The starting design is an antibody Fv directed at a type II secretion system F family protein from Ligilactobacillus animalis. Every structure and every conclusion about binding here comes from computational prediction, not measurement.

Target sequence: MAKWTLRQQANFFDLLADLLTAGFSLKQALQSLKMFLPKNGLATVIAELENGQSFSQALRSKVTTNIYCQLVIAEKHGSVDQSVLQLGKYLKKACATT

Starting design: VH: EVQLVESGGGLIQPGGSLRLSCAASGLTIRNNFMSWVRQAPGKGLEWVSVIAASGTTFYADSVKGRFTISRDNSKNTLYLQMNSLRAEDTAVYYCARERKPRFSWGQGTLVTVSS VL: DIQMTQSPSSLSASVGDRVTITCQASQDTLGALNWYQQKPGKAPKLLIYDITKRETGVPSRFSGSGSGTDFTFTISSLQPEDIATYYCQQFPIFNTTFGQGTRLEIK

In silico complex, binder last:
């Protein structure tokens, strides 16, 4: 639906990275974040994953093209956890300079 | 080995304030999801609050606006500031690290809110 | 809001009996369901994580099963030391919810 703001993207990836680092699966982490990031509309993201869409596809309308492309590459190489961590750090830094 | 030691519990009047502390060893509070969970006498476990490694905080609706979770990374200590206490806040309060596969729990500190 | 409903709330059984406790979630837990044992005056102790996996040092008489919203915890042959209250827990952070507990006694 609506594209996420820079802050919404930063919060999402920063917290998602924390959950993945704590040992939760991607689906478990997204379910947890649904309640605590209501403005991110994560129910639709979860529904798209349940319908067989990839993580990058579920986020395509939410994130910038650069982030989408990074996620596609990370999925192909099995490195989503690392990419999410790097995106969280990058976006947190980008928000701080504005 | 992870050890979490809560302190600061006691008897307090309704409307009062109390600050709980949780000293950690065997883990770095800054790098972990750290939570407070409480158990009213004869009742089940209720999640209260969490602070993420990022510093972002979340609260159960029952305590939102009255309780504040915080940490002092230099002392490796987690805090729960409890304001506007009510009788229903009476419970044993546990500090916990949330990391799969399990919570690592402290032994708890008792808070009693009564006249 | 995820709600966890445990059944029964209390239970008496004899040593050697098979004991079954159930837990029902209001929403799919996505495999993040744990079982804890709590003895009086002690913090809860993890027995089963991720529905079916036993924690290190947990006897094989303890097991878990289920999927989606319906979960079962079983003690295959009850021992005297199993007197406790048992809790299920949905365990994604930020939405952690516990069942109300099942108090288990020996006849």
């Amino acid at each position: 639906m609506a594209k996420w703001t820079l802050r919404q993207q930063a919060n999402f990836f920063d917290l998602l990275a924390d959950l993945l680092t704590a040992g939760f699966s991607l689906k478990q982490a997204l379910q947890s974040l649904k309640m605590f990031l209501p403005k991110n509309g994560l129910a639709t993201v979860i529904a798209e994953l349940e319908n067989g869409q990839s993580f990058s596809q579920a986020l395509r309308s939410k994130v910038t093209t650069n982030i989408y492309c990074q996620l596609v590459i990370a999925e192909k190489h099995g490195s989503v956890d690392q990419s999410v961590l790097q995106l969280g750090k990058y976006l947190k830094k980008a928000c701080a300079t504005t | 080995e992870v050890q979490l030691v809560e302190s600061g519990g006691g008897l307090i009047q309704p409307g009062g304030s109390l600050r709980l502390s949780c000293a950690a060893s065997g883990l770095t509070i800054r790098n972990n999801f750290m939570s407070w969970v409480r158990q009213a006498p004869g009742k089940g476990l209720e999640w209260v609050s969490v602070i993420a490694a990022s510093g972002t905080t979340f609260y159960a609706d029952s305590v939102k606006g009255r309780f504040t979770i915080s940490r002092d990374n230099s002392k490796n200590t987690l805090y729960l500031q409890m304001n506007s206490l009510r009788a229903e806040d009476t419970a044993v309060y546990y500090c916990a690290r949330e990391r799969k596969p399990r919570f690592s729990w402290g032994q708890g500190t008792l808070v009693t809110v009564s006249s | 809001d995820i709600q966890m409903t445990q059944s029964p709330s209390s239970l008496s059984a004899s040593v050697g009996d098979r004991v079954t406790i159930t837990c029902q979630a209001s929403q799919d837990t996505l495999g993040a369901l744990n079982w804890y044992q709590q003895k009086p005056g002690k913090a809860p102790k993890l027995l089963i994580y991720d529905i079916t996996k036993r924690e290190t040092g947990v006897p094989s008489r303890f097991s878990g099963s289920g999927s989606g919203t319906d979960f079962t915890f079983t003690i295959s042959s009850l021992q005297p030391e199993d007197i406790a209250t048992y809790y299920c827990q949905q365990f994604p952070i930020f939405n952690t919810t516990f069942g109300q507990g099942t108090r288990l006694e020996i006849k």

HC and LC mark the binder's heavy and light chains, each numbered sequentially; residues without a chain label belong to the target.

The Fv sits across two helical stretches and the loop between them. On the first helix, HC F33 covers D18, L19 and A22, and HC S54 hydrogen-bonds to D18. HC R99 and HC K100 bond to the backbone at T21 and A22. LC F91 and LC I93 rest on the loop residue F24. Along the second helix, LC L30 meets Q28 and Q31, while LC F94 and HC F58 reach F36.

## Design 1: HC A53P/LC F94S

Introducing HC A53P/LC F94S greatly increases predicted affinity, and both replacements enter the parent sequence. In CDR-H2, proline packs against D18, which alanine only grazes. In CDR-L3, serine gives up the phenylalanine's packing on L19 and S32 but hydrogen-bonds to the S32 backbone and still touches F36. HC F33 and HC V50 now reach F36 too. The smaller residue may let the heavy chain settle closer, and proline may stiffen its loop, but their contributions cannot be separated.

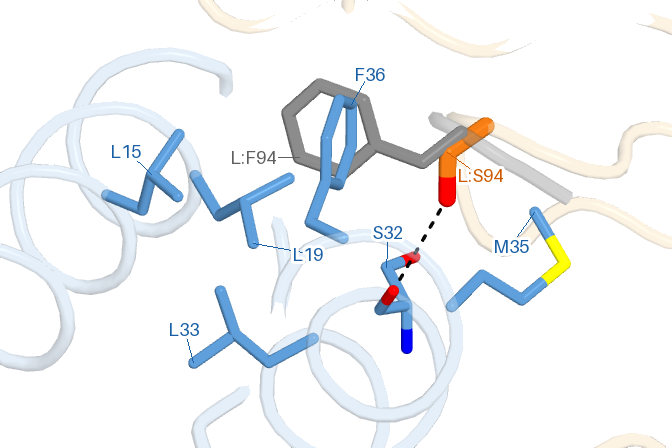
LC F94S near L19, S32 and F36, with the old side chain gray, the new one orange and target residues blue. These views use one predicted model apiece and draw its polar contacts as dashes; the text follows the consensus of the predictions, so the two can differ.

## Design 2: HC F33M/P101L

The modeled complex suggests that HC F33M/P101L greatly loosens binding relative to the parent sequence. No reliable pose emerges. HC F33, in CDR-H1, spans D18, L19, A22 and F36 in the parent, and flexible methionine may fill that space poorly. HC P101 has no consistent target contact, but losing it could alter the shape of CDR-H3.

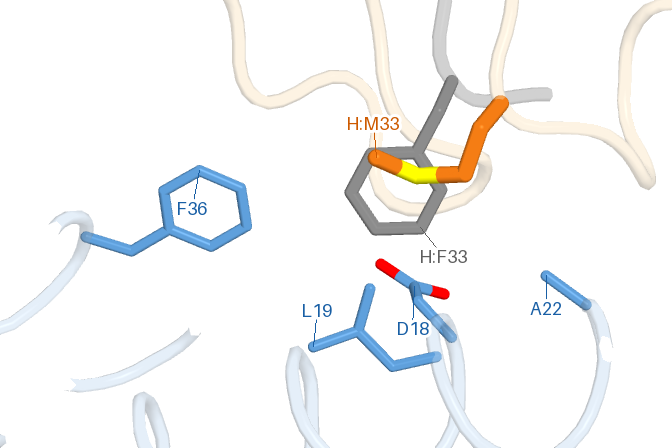
HC F33M with D18, L19, A22 and F36.

## Design 3: HC K100L/LC I93V

One would expect the HC K100L/LC I93V variant to bind about as tightly as the parent sequence, which stays in place. Leucine in CDR-H3 loses the lysine's hydrogen bond to Q28 but keeps the backbone bond to A22 and the packing on G23 and F24. Valine retains the isoleucine's contacts with L19, F24 and F36, though not its backbone bond to S32. The lysine's charge therefore seems dispensable.

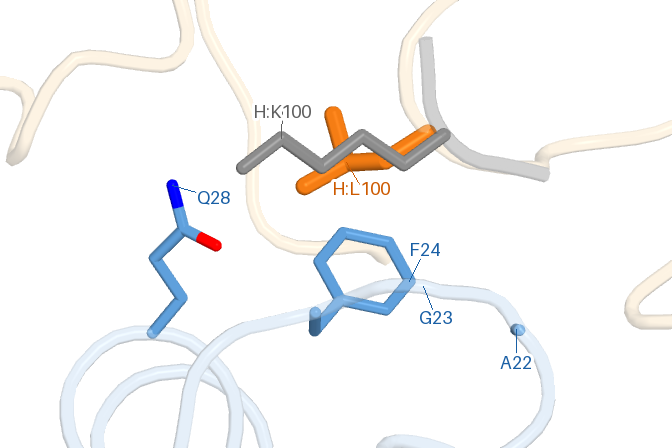
HC K100L with A22, G23, F24 and Q28.

## Design 4: HC P53N/E98M

Next is HC P53N/E98M, which is predicted to hurt binding badly. Asparagine still packs on D18 and adds a backbone hydrogen bond to it. Methionine brushes A22 and F24, where glutamate has no steady contact. Elsewhere, HC T56 leaves F36 and HC R99 loses its bond to T21. Either replacement may disturb the conformation of its loop.

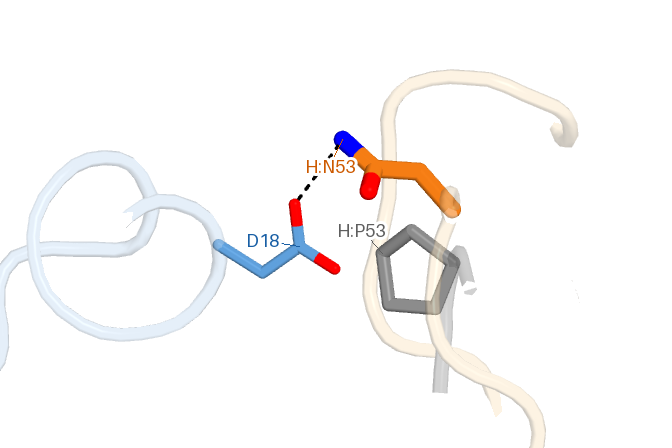
HC P53N beside D18.

## Design 5: HC S54T/LC G31Y

Introducing HC S54T/LC G31Y sharply decreases predicted affinity. Threonine keeps the serine's backbone bond to D18 and adds packing on D14 and L15. In CDR-L1, tyrosine lies against Q31, whereas glycine only skims Q28, and neighboring LC L30 loses its packing on Q28. The added bulk may displace the loops, but the contacts do not readily explain so large a drop.

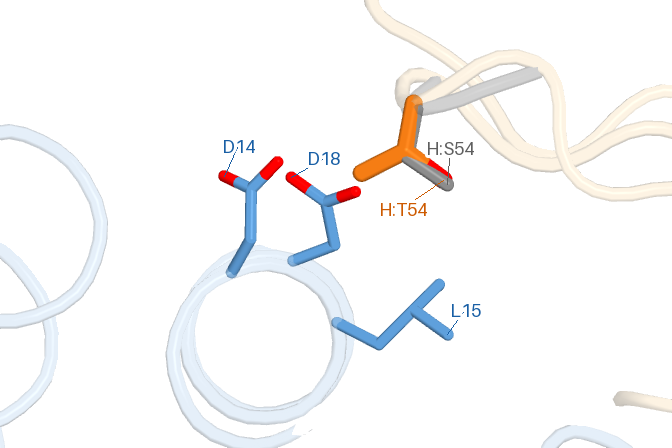
HC S54T with D14, L15 and D18.

## Design 6: LC L30D/P92A

The models suggest that LC L30D/P92A tightens binding, and this design becomes the parent sequence. Leucine's packing on K27, Q28 and Q31 and its backbone bond give way to an aspartate hydrogen bond with Q28. A carboxylate plausibly suits this polar patch, with its nearby lysine. Alanine, like proline, makes only glancing contact, but may relax CDR-L3: LC I93 shifts from L19 toward Q31, and LC S94 bonds to S32 through its backbone. HC K100 releases Q28. Neither replacement can be credited alone.

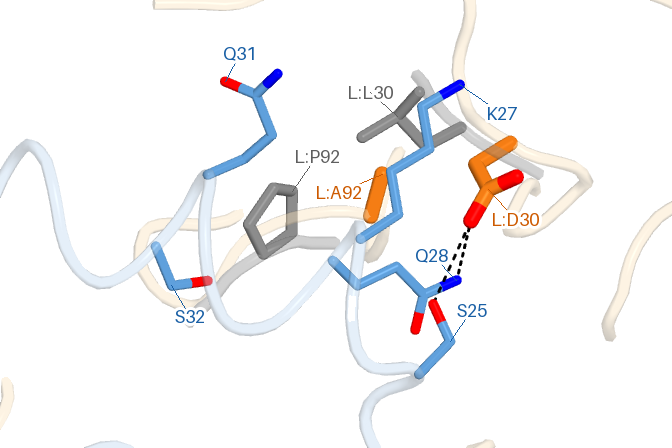
LC L30D/P92A near K27, Q28, Q31 and S32.

## Design 7: HC K100Y/LC A92N

One would expect HC K100Y/LC A92N to bind more weakly than the parent sequence. Tyrosine preserves the backbone bond to A22 and extends the packing to Q28, while asparagine gains a hydrogen bond to S32. However, the bonds from LC D30 to Q28 and from the LC S94 backbone to S32 disappear. The newcomers may be competing for partners that the light chain already uses.

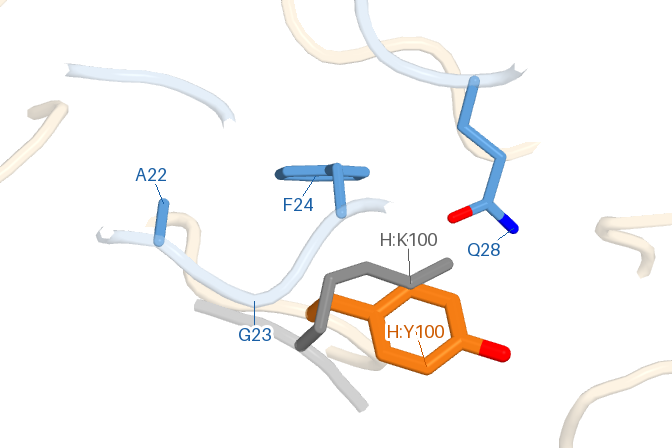
HC K100Y with A22, G23, F24 and Q28.

## Design 8: HC P53N/LC S94D

Consider HC P53N/LC S94D, which is computed to harm binding severely. The binder finds no dependable placement. Aspartate puts a negative charge where serine bonds to S32 and touches F36, and burying it beside that ring is probably costly. HC P53N also removes the proline against D18, as in design 4, so it may share the blame.

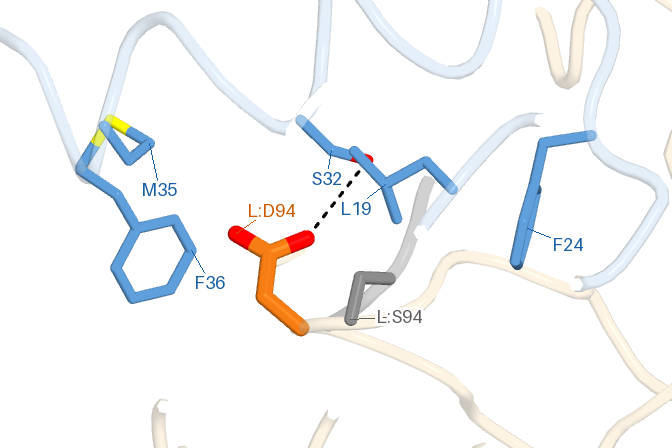
LC S94D near L19, S32, M35 and F36.

## Design 9: HC R99Y/LC D30T

Introducing HC R99Y/LC D30T greatly reduces predicted affinity. Tyrosine packs on A22, which arginine only lightly touches in this parent. Threonine trades the aspartate's bond to Q28 for bonding and packing at Q31. HC V50 leaves F36, HC T56 leaves L15, and HC P101 takes over from HC K100 at F24. The Fv appears to have shifted into a poorer fit.

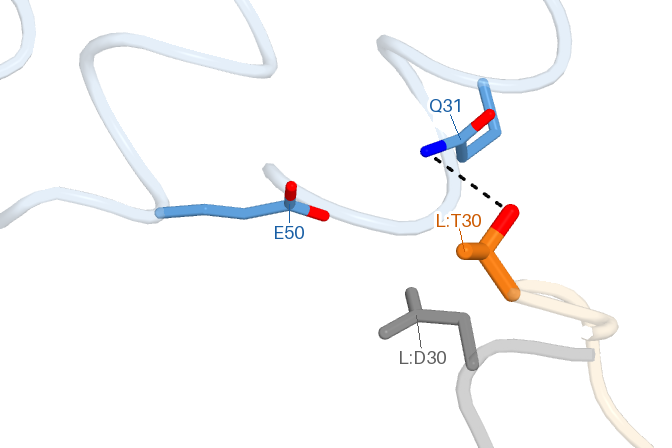
LC D30T with Q31 and E50, showing the old binder laid onto the new pose.

## Design 10: HC F33Y/S54N

Modeling suggests that HC F33Y/S54N loosens binding considerably. There is no trustworthy pose to inspect. Tyrosine adds a hydroxyl to a ring that sits among L19, A22 and F36, where a polar group may lack room or a partner. Asparagine could also upset the backbone bond that HC S54 makes to D18.

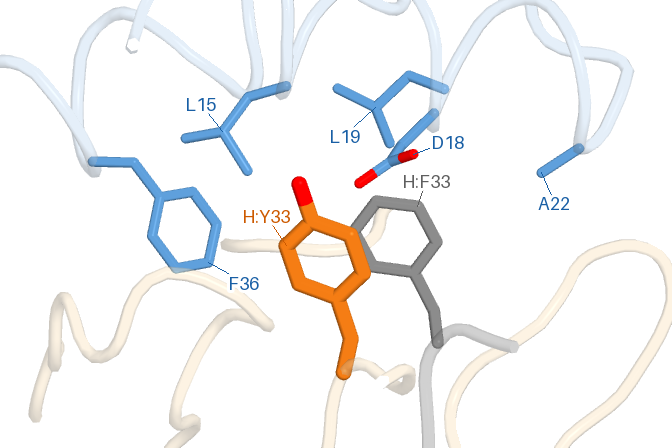
HC F33Y with L15, D18, L19, A22 and F36.

## Design 11: LC A32L/N95D

One would expect LC A32L/N95D to bind far more weakly than the parent sequence. Leucine presses on F24 and Q28, where alanine scarcely reaches Q28. Aspartate loses most of the asparagine's contact with M35, a nonpolar neighbor unlikely to favor a charge. As in design 7, LC D30 and the LC S94 backbone lose their bonds, perhaps because Q28 is crowded.

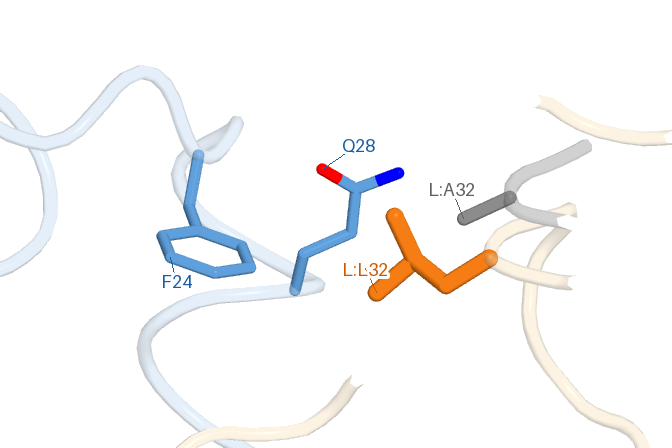
LC A32L with F24 and Q28.

## Design 12: HC F33L/LC I93Y

Now take HC F33L/LC I93Y, which leaves predicted binding about the same and is not carried forward. Leucine holds L19 and A22 but no longer reaches D18 or F36. Tyrosine adds Q28 to the isoleucine's contact with Q31, and HC S54 gains a hydrogen bond to D18. An aromatic ring is apparently not essential at HC 33, although these gains may mask a cost.

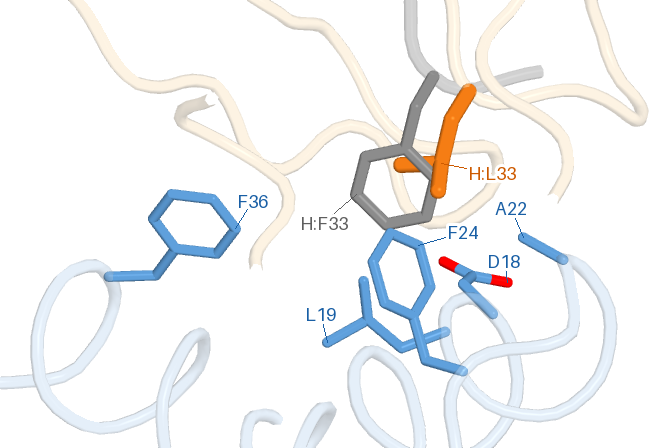
HC F33L with D18, L19, A22, F24 and F36.

## Design 13: HC F33Y/T57I

Introducing HC F33Y/T57I markedly lowers predicted affinity. The pose is too uncertain to assign new contacts. HC T57 only grazes F36 in the parent, whereas HC F33 is central. With design 10, this points toward the tyrosine hydroxyl as the problem, though HC F33Y is never tested alone.

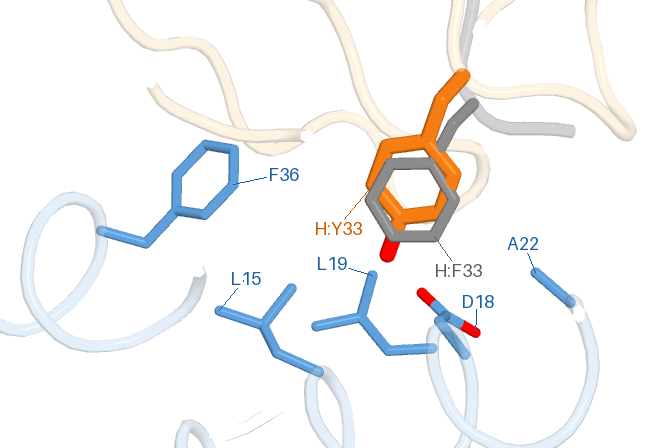
HC F33Y near L15, D18, L19, A22 and F36.

## Design 14: LC S94Y/N95G

The modeled complex suggests that LC S94Y/N95G greatly weakens binding. Tyrosine keeps the backbone bond to S32 and extends the packing from F36 to L19, F24 and S32. Glycine abandons M35 and may make CDR-L3 floppier. HC T56 comes off F36, and LC D30 now bonds to Q28 only through its backbone. As with the starting phenylalanine, a large ring here may hold the heavy chain away.

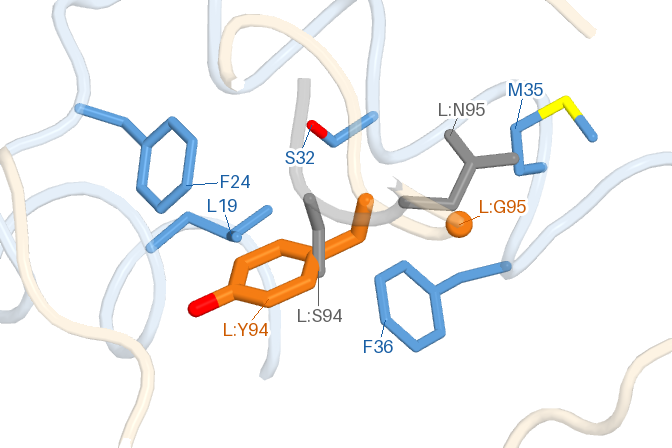
LC S94Y/N95G near L19, F24, S32, M35 and F36.

## Design 15: LC I93T/S94N

One would expect LC I93T/S94N to bind more tightly than the parent sequence, and both replacements are kept. Threonine packs on S32 as well as the isoleucine's partner, Q31. Asparagine retains the serine's backbone bond to S32 and its contact with F36, and adds a side-chain bond to S32. Compact, neutral polar residues appear to match this part of the helix, though the gain belongs to the pair.

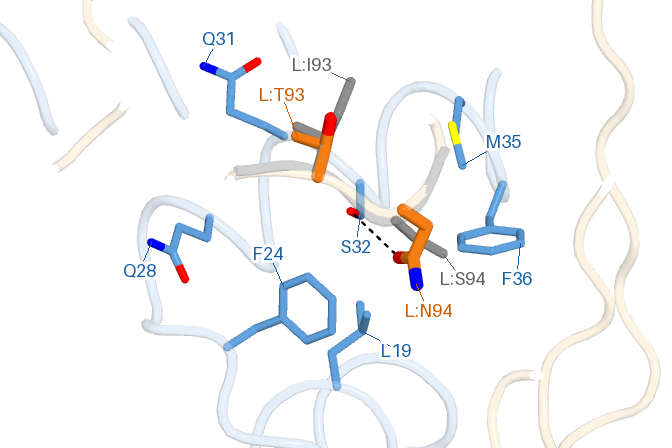
LC I93T/S94N near F24, Q31, S32 and F36.

## What the target wants

Design 15 is the best overall, with a confidently modeled interface and much stronger predicted binding than the start. It carries HC A53P and LC L30D/P92A/I93T/F94N.

Final design: VH: EVQLVESGGGLIQPGGSLRLSCAASGLTIRNNFMSWVRQAPGKGLEWVSVIAPSGTTFYADSVKGRFTISRDNSKNTLYLQMNSLRAEDTAVYYCARERKPRFSWGQGTLVTVSS VL: DIQMTQSPSSLSASVGDRVTITCQASQDTDGALNWYQQKPGKAPKLLIYDITKRETGVPSRFSGSGSGTDFTFTISSLQPEDIATYYCQQFATNNTTFGQGTRLEIK

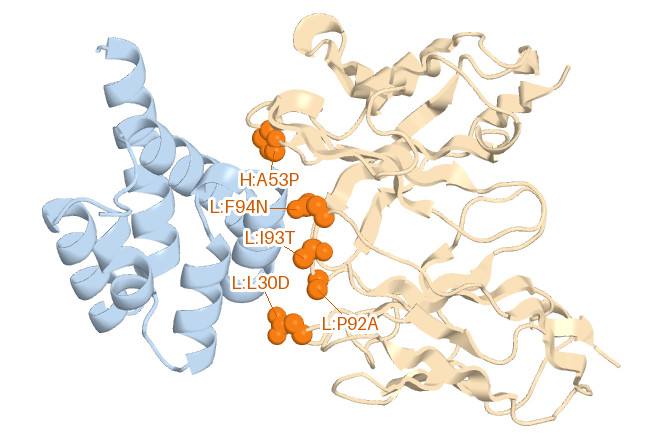
The final complex, with the target pale blue, the binder pale orange and side chains that differ from the start as orange spheres.

The predictions favor nonpolar cover for L19, A22, F24 and F36. Phenylalanine at HC 33 provides much of it, with HC V50, HC T56 and HC F58 around F36 and LC F91 on F24. Leucine at HC 33 is tolerated in the pairing tried, but designs with methionine or tyrosine there are not. Beside D18, the favored pair is HC P53 and HC S54. CDR-H3 holds the target backbone at T21 and A22 through HC R99 and HC K100, where the latter's backbone bond and packing seem to matter more than its charge.

On the second helix, the predictions favor modest polar side chains: aspartate at LC 30 for Q28, threonine at LC 93 (a fairly permissive position), asparagine or serine at LC 94 for S32, and asparagine at LC 95 against M35. They argue against an aromatic ring at LC 94, a negative charge at LC 94 or LC 95, and extra bulk at LC 31, LC 32 or LC 92, especially where new contacts displace existing ones. Because every replacement comes paired with another, these preferences for individual positions remain inferences.